Minibinder design against an Amphimedon queenslandica nucleotidyl transferase domain-containing protein

Target sequence: MEANRMIGQHSSSFMLDSGTSGQGIKSSAISGDSVVDESTQLSDKVSVKRSMIGRHCVIGEKVKVINSVIMDHVVIGESCTIQNSILCNQVRLEEKATLKDCTVGPRVTINSKAEHKGELLVEDSELDF

Starting binder: DEELIKKYYERFKRLVESGDFSKENRKEMIETFLTLSSLYAERGDYKSAYEVFEILKRAMERQ

Predicted complex (target, then binder):
């Protein structure tokens, strides 16, 4: 069917329109080498650099996304940092999580304040008991 | 640069077509993808960036 894609057109103007080097800009910043789908919601103080963010994501306040791939329907809590990582569909990061050099499989939830470096994170095993 | 884009596009396709999505191949595929996506984005070619993104998503889904 038809695809309703409008990339880089909506709410992303703040990332590219700061032709003045003003320090009073307090909205989200998306670097010119990044692509963020228009259906994705970016909260205040989000920073996106060298990254791709797909459809229907919700990105919390103060989140930093650097050199990363975020697929579709991903929810990222506030103050998370994602570097050099890939987050597959329906991944959920709770607040203040830090990921560096990670690959996170579909539907995985990363707990609040978790720190992972260089890991492959996949759906958790079955219940133990 | 178009030659650089062609180089990374071919590398990306080879990595995806290899069918080896474990470990280091996944990392190389993602790094190659981000470089390619960045090159497209710097030129304003978001359509191409999204096309390769769809390829990556399908490849990761099969695993």

All structures and effects on binding described here are computed, and none has been tested experimentally.

1. Mutant A49S/F53W. Predicted outcome: loss of affinity. In the starting baseline, binder A49 grazes target M52, while F53, also on helix 3, lies against target M52, G54, V69 and M71. The mutant cannot be placed reliably. Tryptophan may be too bulky for this hydrophobic patch, though the serine could contribute.

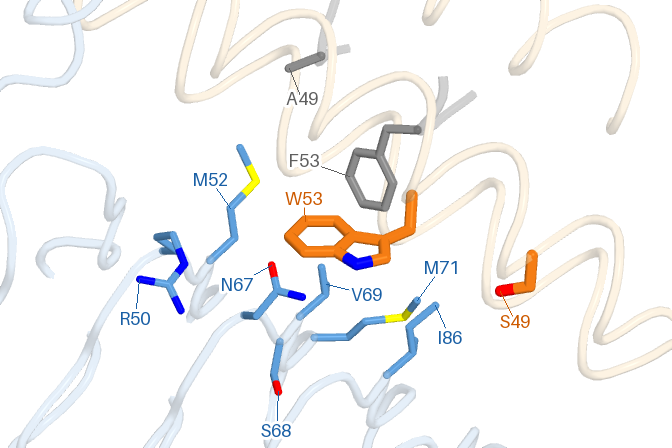
A49S/F53W near target M52, V69 and M71, with old side chains gray, new ones orange and target residues blue. Each close-up shows one of several predicted models, with close polar atoms joined by dashes; the text follows the consensus of the predictions, so the two can differ.

2. S37M/Y50F is predicted to improve binding and becomes the baseline. On binder helix 2, S37 hardly reaches target M52, whereas the longer, nonpolar methionine rests against it. Binder Y50 contacts target V35 and hydrogen-bonds to D37; phenylalanine loses that bond and only brushes D37 and M52. The added hydrophobic contact may outweigh the loss.

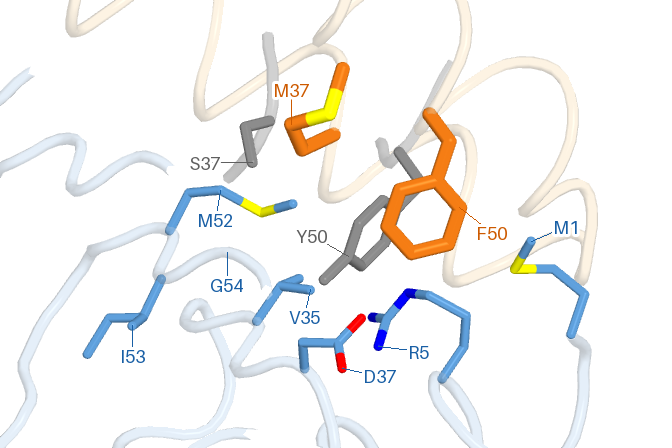
S37M/Y50F with target V35, D37 and M52.

3. Under A41V/M60Y, the interface is expected to weaken. Binder position 41 gains slight contact with target G32 and V35, and binder M37 reaches V35. Y60 keeps methionine's contacts with target M71 and C88 and adds I86 and T103. These extra contacts do not explain the loss.

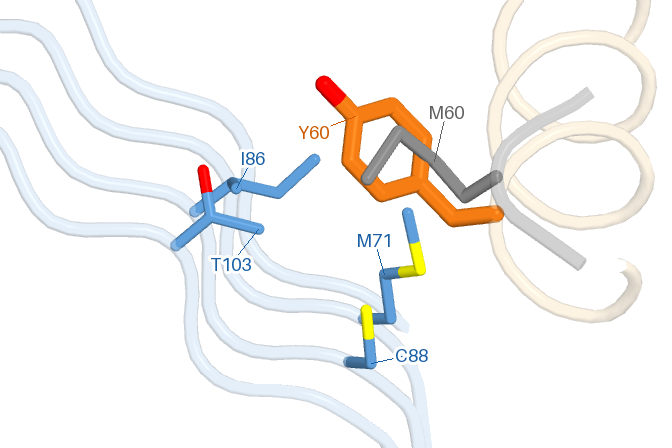
M60Y with target M71, I86, C88 and T103.

4. Mutant R26E/M60P. Predicted outcome: a large loss of affinity. Binder R26, on helix 2, hydrogen-bonds to target T103 and the backbone of D101. Glutamate cannot donate such bonds, and proline may distort helix 3 where it meets target M71 and C88. Either could explain why no dependable complex emerges.

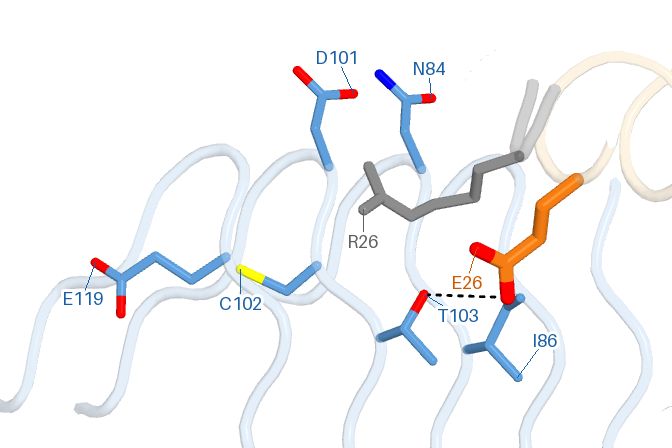
R26E with target I86, D101 and T103.

5. K57Y/M60A is predicted to impair binding severely. Tyrosine cannot keep binder K57's salt bridge to target D72, and alanine removes most of the side chain covering target M71 and C88. The mutant's placement is uncertain, perhaps because helix 3 loses two neighboring supports.

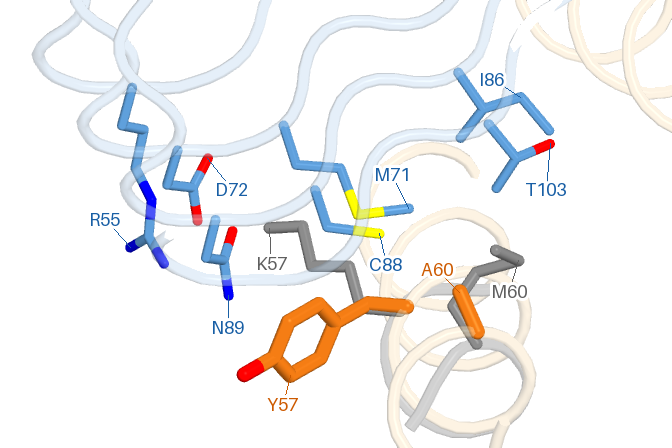
K57Y/M60A overlaid on the baseline pose, near target M71, D72 and C88.

6. With Y46Q/F50L, the modeled interface becomes weaker. Binder Y46 lies against target M6, and F50 lightly touches target D37 and M52. Neither replacement holds a steady contact, suggesting that the smaller side chains fall short, although binder T35 gains a hydrogen bond to target R50.

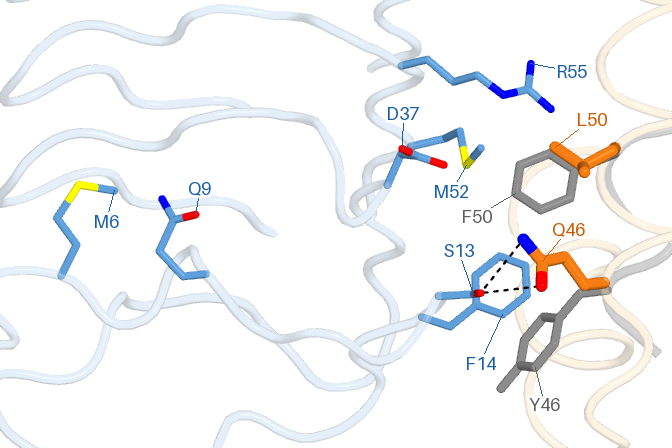
Y46Q/F50L with target M6, D37 and M52.

7. Mutant I30F/F50K. Predicted outcome: a steep drop in affinity. Binder I30, on helix 2, fits against target N67, N84, S85 and I86. A phenyl ring may crowd that site, while lysine at 50 brings charge near target M52. With no reliable complex, the cause stays open.

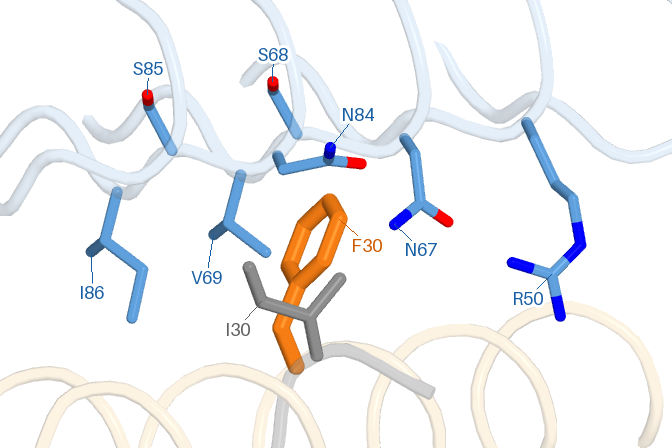
I30F overlaid on the baseline pose, near target N67, N84 and I86.

8. I30L/M60F is expected to improve binding greatly and becomes the baseline. Binder L30 keeps target N84, S85 and I86 and trades N67 for S68 and V69. Binder F60 adds target I86 and T103 to M71 and C88. Elsewhere, binder R26, T35 and L56 gain contacts with target L120, R50 and V69, respectively. Better nonpolar fit is plausible, but tyrosine reaches the same residues as F60 in mutant 3, so reach alone is no explanation.

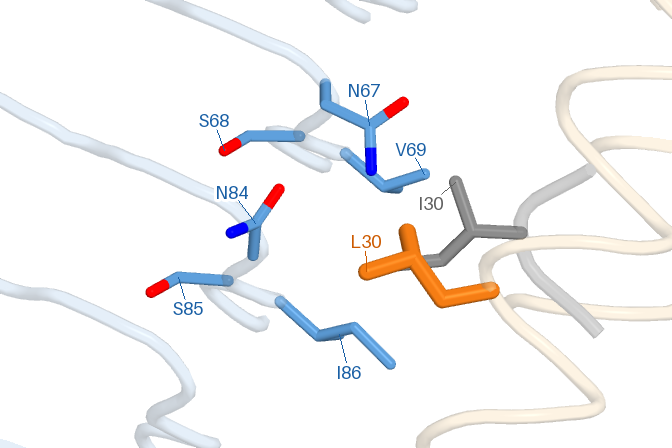
I30L with target S68, V69 and I86.

9. Under L34Q/E61N, the interface is predicted to become much weaker. Binder L34 sits against target R50, S51, N67 and V69, while E61 only skims target N89. The mutant finds no convincing position, possibly because a polar amide suits the leucine's site poorly.

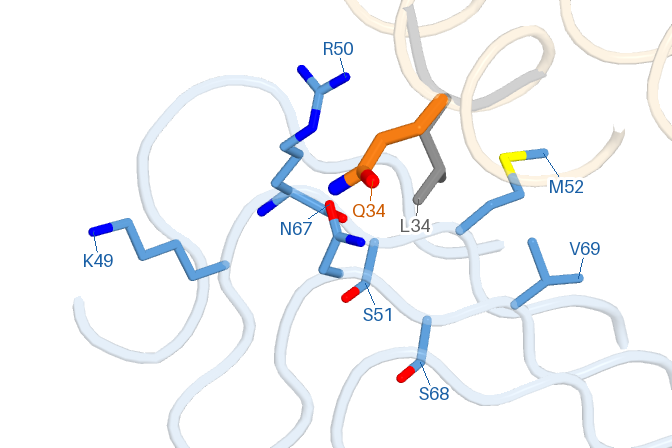
L34Q overlaid on the baseline pose, near target R50, N67 and V69.

10. Mutant F53L/L56R. Predicted outcome: a large loss of affinity. Binder F53 and L56 both cover target V69 and M71. Removing the ring and introducing a charge beside this hydrophobic patch could each account for the lack of a trustworthy bound structure.

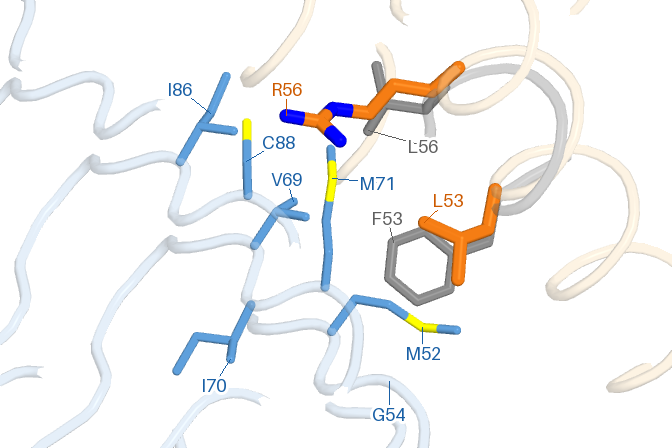
F53L/L56R overlaid on the baseline pose, near target M52, V69 and M71.

11. L56V/K57D is expected to impair binding sharply. Valine shortens the binder's reach toward target V69 and M71, and aspartate puts a negative charge where lysine pairs with target D72. Repulsion is plausible, though the mutant's arrangement is unresolved.

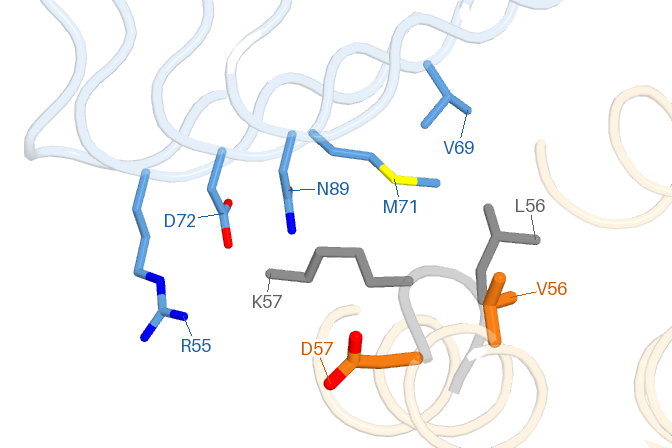
L56V/K57D overlaid on the baseline pose, near target V69, M71 and D72.

12. With K23A/E61P, the computed interface becomes far weaker. Alanine loses binder K23's hydrogen bond to the backbone of target G118. The binder sits differently, with position 61 grazing target D33 and R50 instead of N89. The lost bond or a proline-distorted helix may be responsible.

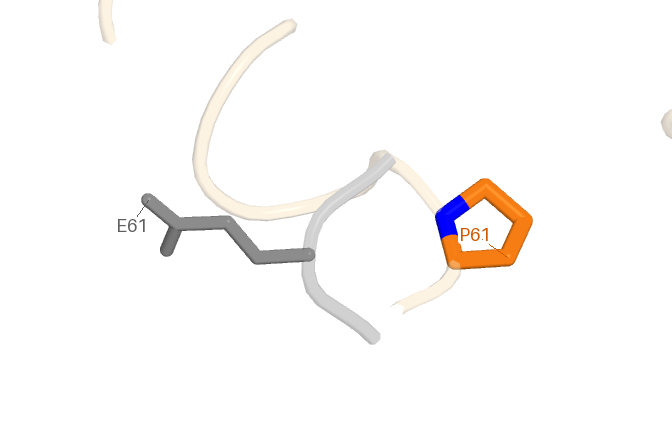
E61P with the old binder overlaid on the new pose and no target residue close enough to draw.

13. Mutant L34I/Y46R. Predicted outcome: gain of affinity, making it the baseline. Binder I34 retains only target R50, while R46 exchanges tyrosine's contact with target V35 for a hydrogen bond to the V36 backbone. Binder S38 bonds to the backbone of target D33, which binder A41 and the like-charged E42 also approach. The new bonds may offset binder T35 and L56 losing target R50 and M71, respectively.

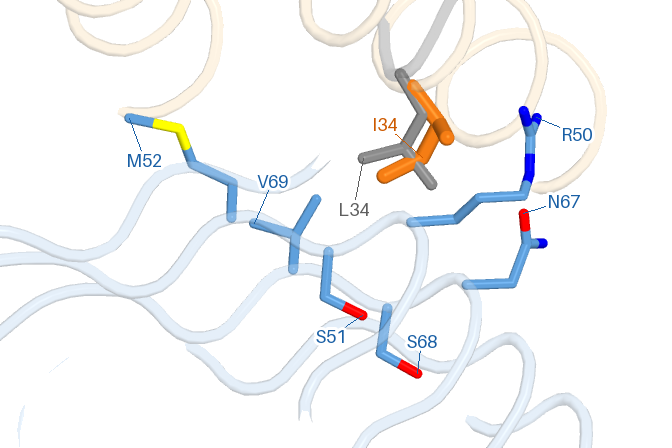
L34I with target R50, S51, N67 and V69.

14. F21K/I34Q is predicted to impair binding heavily. Binder F21, in a loop, has no stable target contact, whereas I34 leans on target R50. As in mutant 9, glutamine at 34 accompanies an unreliable complex, suggesting that this position prefers a nonpolar side chain.

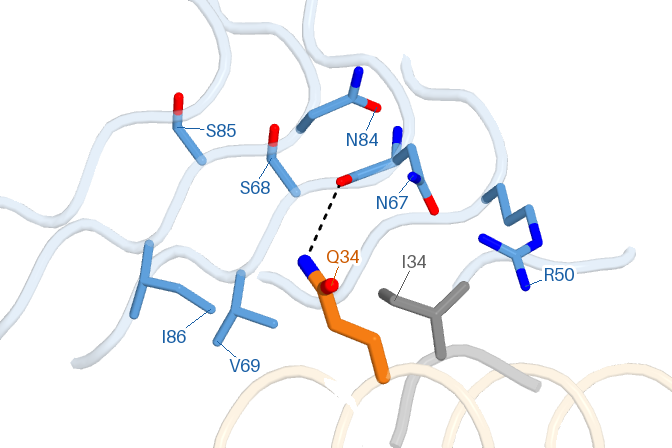
I34Q with target R50, N67 and V69.

15. Under E42P/F60G, the interface is expected to weaken. Proline removes binder E42's like-charge contact with target D33 but may disturb helix 2. Glycine reduces F60's cover of target M71, I86 and C88 to faint contact with M71, C88 and P106. The binder shifts: its F21 and S22 engage the target, while K23 and E31 lose hydrogen bonds to target G118 and N67.

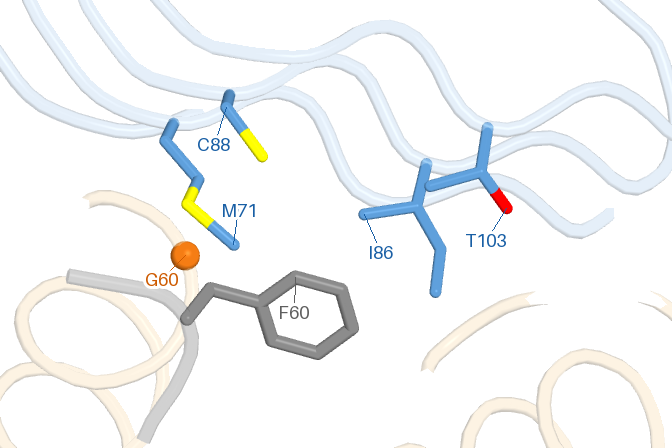
F60G with target M71, I86 and C88.

16. Mutant D1S/R46Y. Predicted outcome: a large loss of affinity. Binder position 1 makes no lasting contact in either form. Y46 rests against target S11 and V35 but lacks arginine's bond to the V36 backbone, which makes that change the likelier cause.

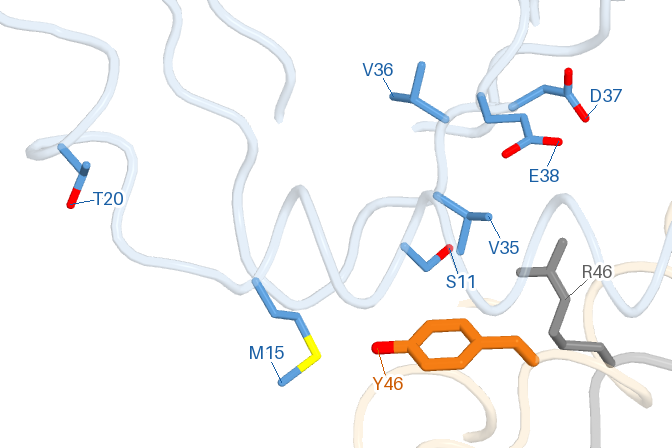
R46Y with target S11, V35 and V36.

The best design is mutant 13, which carries I30L/L34I/S37M/Y46R/Y50F/M60F. Its interface is modeled with confidence, and it is predicted to bind far better than the starting binder.

Final sequence: DEELIKKYYERFKRLVESGDFSKENRKEMLETFITLMSLYAERGDRKSAFEVFEILKRAFERQ

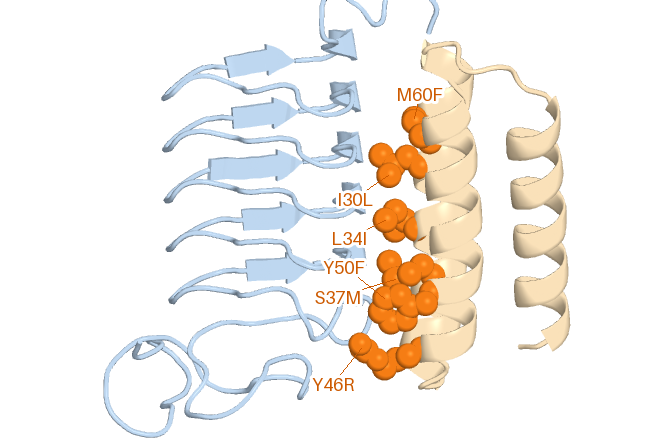
The final complex, with the target pale blue, the binder pale orange and side chains that differ from the start as orange spheres.

The predictions favor a nonpolar binder face over the target's strand residues M52, V69 and I86 and loop residues M71 and C88. Binder helix 2 supplies L30, F33 and M37, with an aliphatic residue at 34 beside target R50. Helix 3 supplies F50, F53, L56 and F60.

Around this core, the models favor long, basic binder side chains: K23 for the backbone of target G118, R26 for target T103, R46 for the backbone of target V36, and K57 for target D72. Binder E31 and S38 add hydrogen bonds to target N67 and D33.

The predictions argue against larger rings at binder positions 30 and 53, glutamine at 34, arginine at 56, acids at 26 and 57, trimming 23, 53 or 60, and proline in the helices. Every mutant pairs two changes, so these single-position preferences remain inferences.